# Mutating a minibinder against exopolyphosphatase

The target is a bacterial exopolyphosphatase: MSSQKFRLVTRSDFDGLVCAVLLNELDLIDDIKFVHPKDMQDGKVEVSNRDITTNLPYVPGVHLAFDHHESETIRNTGERSNHIILPHADSAARVVYDHYGGASRFPARFHDMMEAVDKGDSARFSHDEIMNPSGWVLLNYLMDSRTGLGRFREFRVSNYQLMMDLIQYCRNHGIDEILQLPDVVERVELYFEHAGKPRAAFALFHSAWQPSGAGLAQ

The starting minibinder is: SEEEKQKEIAELGEELKALQDENMSLKSQIKKTSDKKKKKKLKKELDKVWDEMRKTFKERMAAIDQ

All structures and binding effects described here are computed, not measured.

## Step 1: Gln20Ile/Met24Phe

Gln20Ile/Met24Phe is predicted to enhance binding. On the binder's first helix, Gln20 only grazes target Val185, and Met24 has no lasting partner. Ile20 now rests against target His206 and Trp209, and Phe24 against Phe202, while binder Lys31 gains a salt bridge to Glu193. Burying more nonpolar surface probably helps, although neither mutation is tested alone. This variant becomes the parent, the design on which further mutations are made.

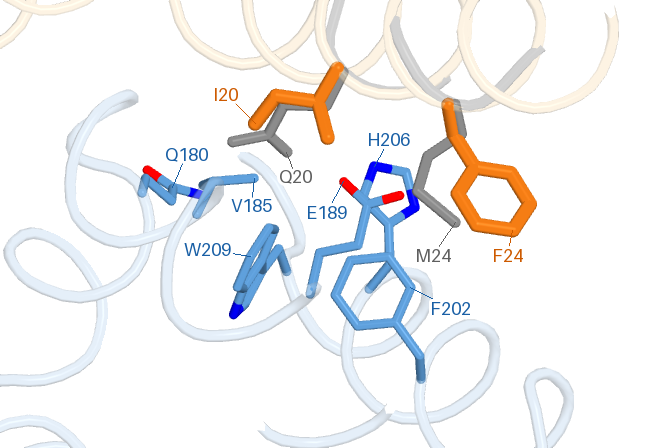
Gln20Ile/Met24Phe near target Phe202, His206 and Trp209, with the old binder overlaid on the new pose (old side chains gray, new orange, target blue). In every panel, a dashed line is a polar contact in that particular model; the text counts only contacts that most of the models share.

## Step 2: Ala10His/Asp65His

Compared with the parent, Ala10His/Asp65His shows a large loss of predicted affinity. Binder Ala10 lightly brushes target Pro211, and Asp65, at the end of the second helix, hydrogen-bonds to target His173. The variant cannot be placed reliably, so crowding at position 10 and loss of that bond are only possible explanations. The parent stays.

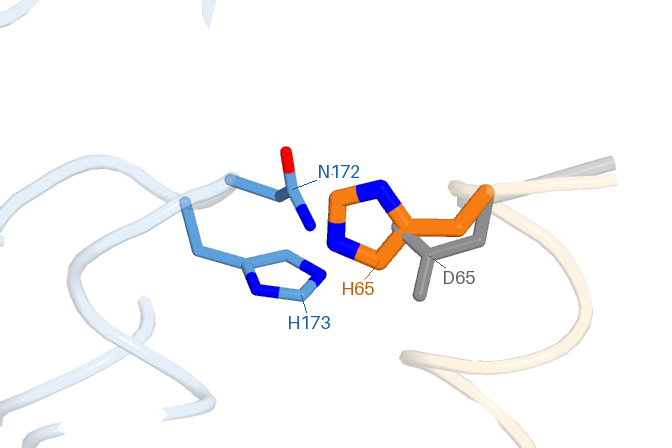
Asp65His laid onto the parent's pose, beside target Asn172 and His173.

## Step 3: Glu45Gln/Trp50Phe

Once Glu45Gln/Trp50Phe is introduced, the binder is predicted to bind more tightly. Position 45 has no steady target contact in either form. On the same second helix, Phe50 keeps the tryptophan's target partners: Arg156, Pro182, Asp183 and Glu186. Binder Phe24 also gains contact with target Val185 and Trp209, so the smaller ring may let the helices seat better. Both mutations are carried forward.

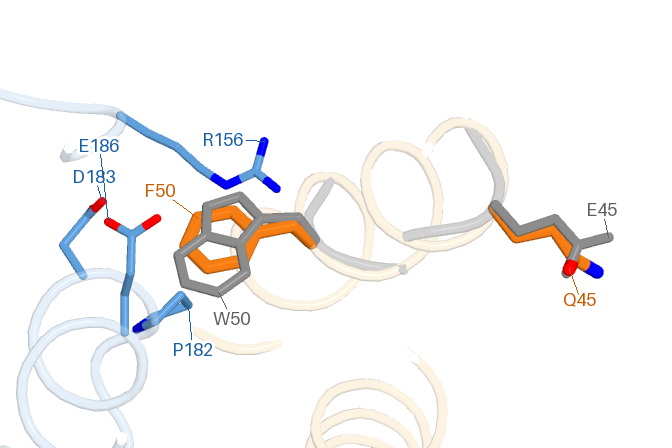
Glu45Gln/Trp50Phe with target Arg156, Pro182, Asp183 and Glu186.

## Step 4: Phe24Asn/Met61Tyr

In modelled binding, Phe24Asn/Met61Tyr falls far short of the parent. The parent's Phe24 touches target Val185, Glu189, Phe202 and Trp209, while its Met61 lies against Tyr169, His173 and Glu177. No dependable pose emerges for the variant. Small, polar asparagine may cover too little surface, and tyrosine may fit poorly where flexible methionine sits. Neither is kept.

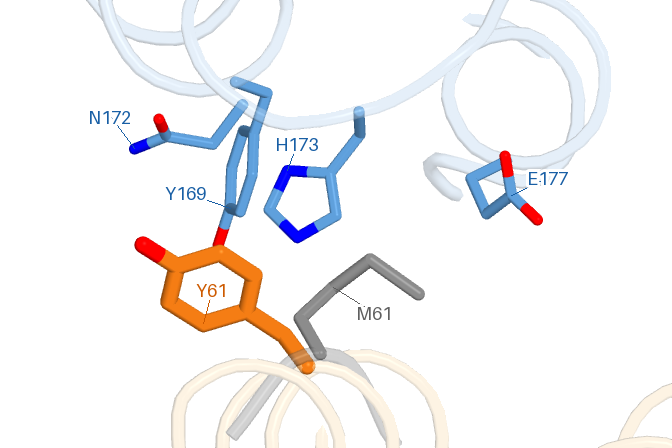
Met61Tyr laid onto the parent's pose, near target Tyr169, His173 and Glu177.

## Step 5: Phe24Ile/Met61Ile

When Phe24Ile/Met61Ile enters the binder, predicted affinity falls sharply. Ile24 trades all of the ring's partners for target Ala203, and Ile61 keeps target Tyr169 and His173 but loses Glu177. The whole binder shifts, with its Leu16 moving from target Gln180 to Trp209 and its Ile20 from Val185 to His206. Isoleucine is hydrophobic but short and branched, which suggests that shape matters at one or both sites. The parent stands.

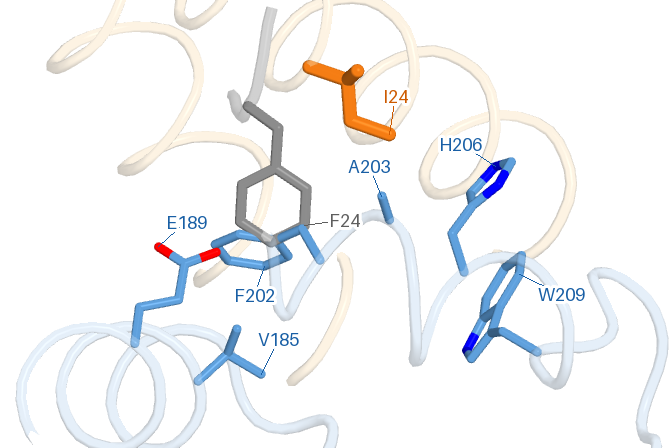
Phe24Ile among target Val185, Glu189, Phe202, Ala203 and Trp209.

## Step 6: Lys27Arg/Arg54His

With Lys27Arg/Arg54His in place, predicted binding falls. Binder positions 27 and 54 still touch target Glu189 and Pro182, respectively, but their salt bridges to Glu189 and Asp183 disappear. Arginine keeps lysine's charge with a different geometry, whereas histidine is shorter and mostly neutral. A new bridge from binder Asp51 to target Arg156 apparently cannot compensate, and the pair is dropped.

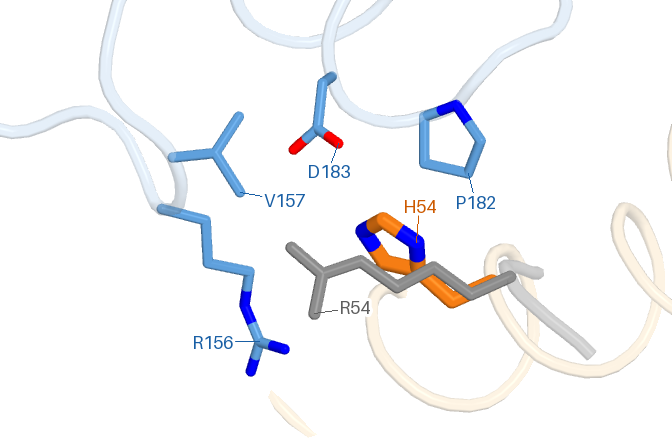
Arg54His beside target Arg156, Pro182 and Asp183.

## Step 7: Phe24Leu/Arg54Asp

Phe24Leu/Arg54Asp is predicted to reduce binding. Leu24 retains only target Glu189, and Asp54 puts a negative charge beside target Asp183, probably turning attraction into repulsion. Other contacts also go, including the bridge from binder Asp47 to target Arg156. The parent is unchanged.

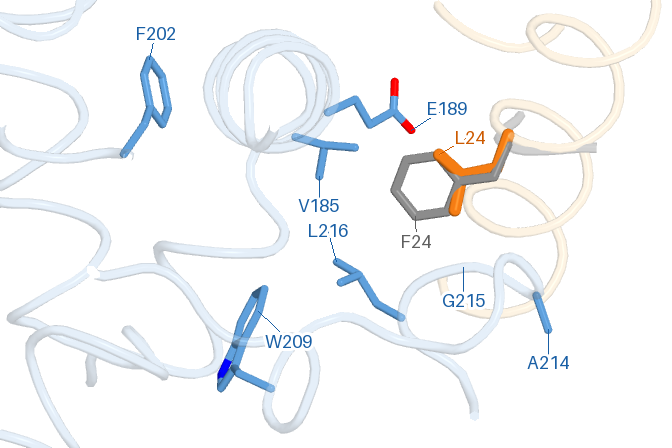
Phe24Leu near target Val185, Glu189, Phe202 and Trp209.

## Step 8: Asp47Phe

Relative to the parent, the binder carrying Asp47Phe loses predicted affinity. On the second helix, the salt bridge to target Arg156 gives way to packing and a backbone hydrogen bond with that residue. Binder Asp51 takes over the bridge, but Ile20 and Phe24 lose target Val185, and Phe24 also loses Trp209. The cost may therefore lie partly on the other helix. Asp47 is retained.

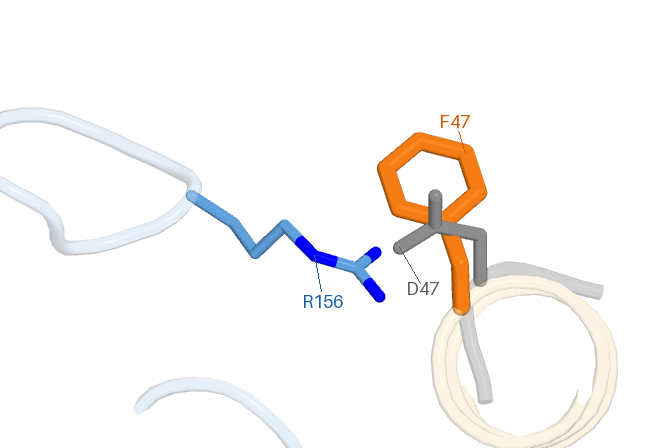
Asp47Phe beside target Arg156.

## Step 9: Lys27Asn/Phe57Met

Once it carries Lys27Asn/Phe57Met, the binder is expected to bind far more loosely. In the parent, Lys27 pairs with target Glu189, and Phe57 nestles against target Tyr169, Gln180, Leu181 and Pro182. The variant has no trustworthy pose, but removing a charge and a broad ring plausibly weakens both patches. The mutations are discarded.

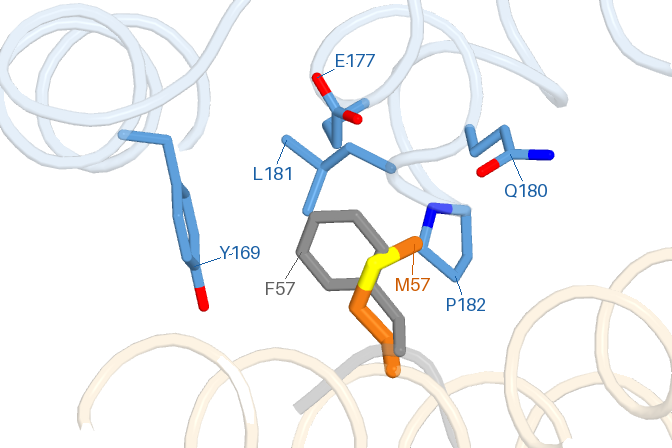
Phe57Met laid onto the parent's pose, near target Tyr169, Gln180, Leu181 and Pro182.

## Step 10: Asp21His/Met53Ile

Asp21His/Met53Ile greatly underperforms the parent in computed binding. Binder Asp21 scarcely reaches target Gln210, whereas Met53 lies on target Pro182 and Val185. Branched isoleucine may suit that nonpolar patch poorly, but the variant's placement is too uncertain to assign a cause. The parent remains.

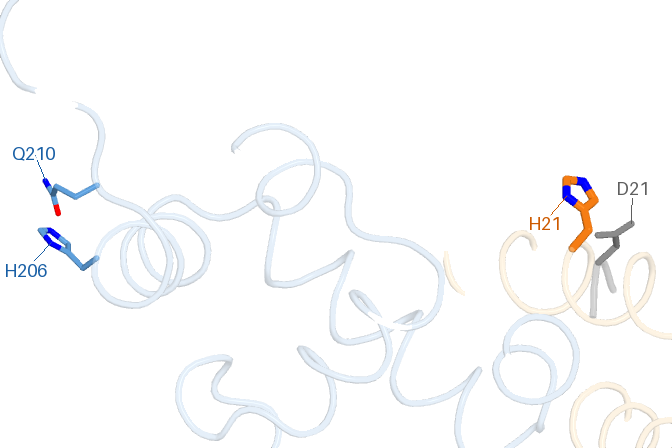
Asp21His near target His206 and Gln210.

## Step 11: Asn23Phe

When Asn23Phe is put into the binder, predicted affinity rises. On the first helix, Asn23 only skims target Val185 and Glu189, but Phe23 packs against both and against Glu186. The ring probably buries the valine and the carbon stems of the glutamates, outweighing the lost contact between binder Phe24 and target Trp209. This variant becomes the parent.

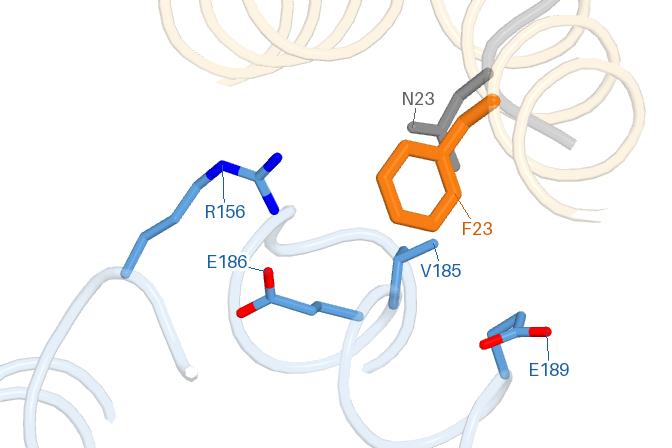
Asn23Phe with target Val185, Glu186 and Glu189.

## Step 12: Lys27His

With Lys27His in place, modelled binding drops steeply. His27 still touches target Glu189 but forms no salt bridge, and binder Phe50 loses target Glu186. This single mutation suggests that the charge pair matters beyond mere contact, consistent with the earlier arginine and asparagine variants. Lys27 is kept.

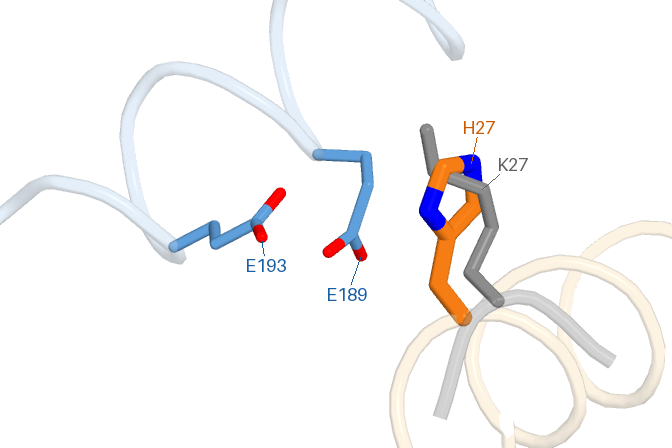
Lys27His beside target Glu189 and Glu193.

## Step 13: Ser25Asp/Lys31Arg

Ser25Asp/Lys31Arg is predicted to leave binding about the same. Binder position 25 has no persistent target partner before or after. Arg31 preserves the bridge to target Glu193 and adds another to Glu189, so the contacts do not explain the lack of gain. The parent is retained.

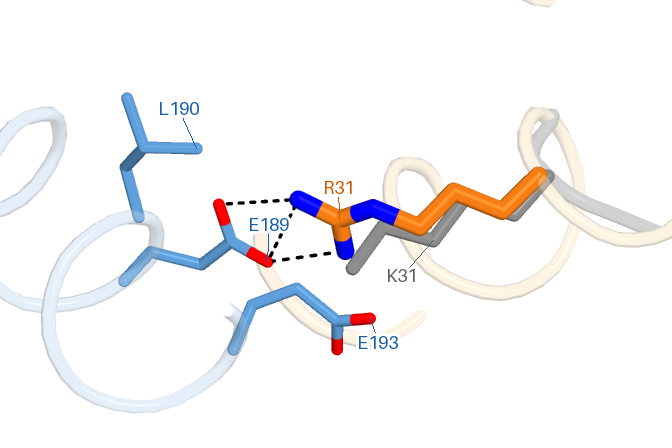
Lys31Arg near target Glu189, Leu190 and Glu193.

## Step 14: Lys7Ala

Against the parent, Lys7Ala shows essentially no change in predicted affinity. Neither side chain at this early position in the first helix steadily engages the target, which probably explains the tolerance. The mutation is not adopted.

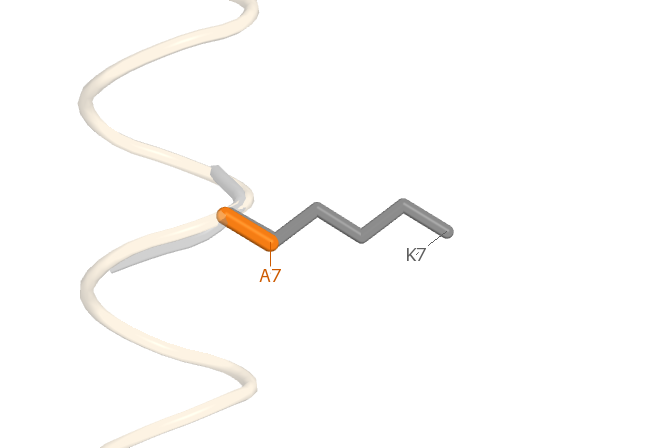
Lys7Ala, with the old binder overlaid on the new pose and no target residue close enough to draw.

## Step 15: Lys31Arg/Lys55Val

Once Lys31Arg/Lys55Val is introduced, the binder is expected to bind much as before. Arg31 again bridges target Glu189 and Glu193, while binder position 55 has no stable target contact as either lysine or valine. As in step 13, the extra bridge brings no apparent benefit, and the parent stays.

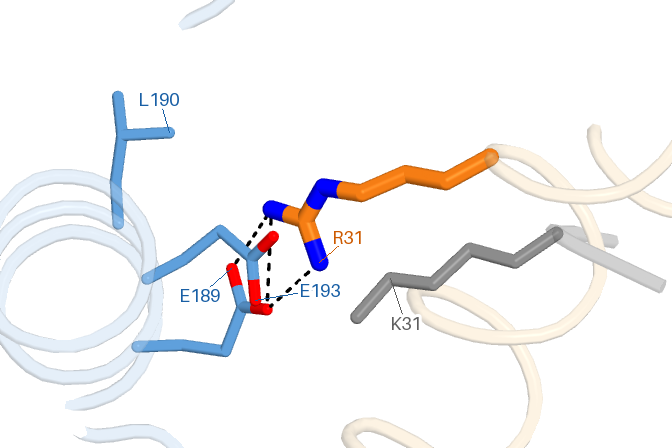
Lys31Arg with target Glu189, Leu190 and Glu193.

## The final design and the target's preferences

The best design carries Gln20Ile/Asn23Phe/Met24Phe/Glu45Gln/Trp50Phe and is predicted to bind far better than the start: SEEEKQKEIAELGEELKALIDEFFSLKSQIKKTSDKKKKKKLKKQLDKVFDEMRKTFKERMAAIDQ

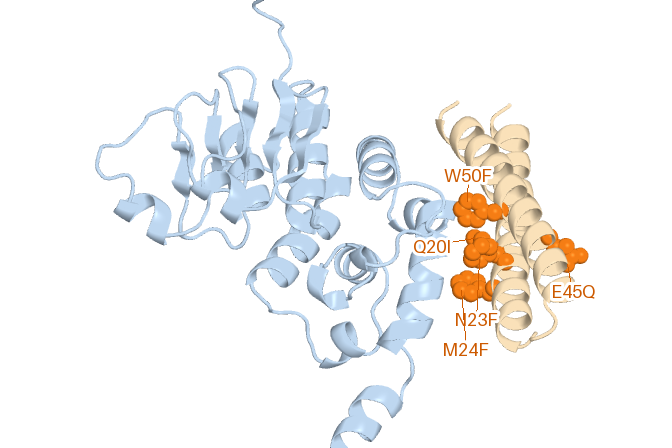
The final complex, with the target pale blue, the binder pale orange and the mutated side chains as orange spheres.

The predictions favor a hydrophobic face spanning both binder helices. On the first, Ile20, Phe23 and Phe24 gather around target Val185. On the second, Phe50, Met53 and Phe57 surround target Pro182, and Met61 reaches Tyr169 and His173. Polar partners border this face: binder Lys27 pairs with target Glu189, lysine or arginine at 31 with Glu193, Asp47 with Arg156, Arg54 with Asp183, and Asp65 with His173.

The predictions argue most directly against giving up the charges at binder positions 27 and 47. They also disfavor replacing the rings at 24 and 57, the methionines at 53 and 61, or Arg54 and Asp65, although that evidence comes from paired mutations. Overall, they favor phenylalanines and flexible methionines over the target's nonpolar surface, with complementary charges around them.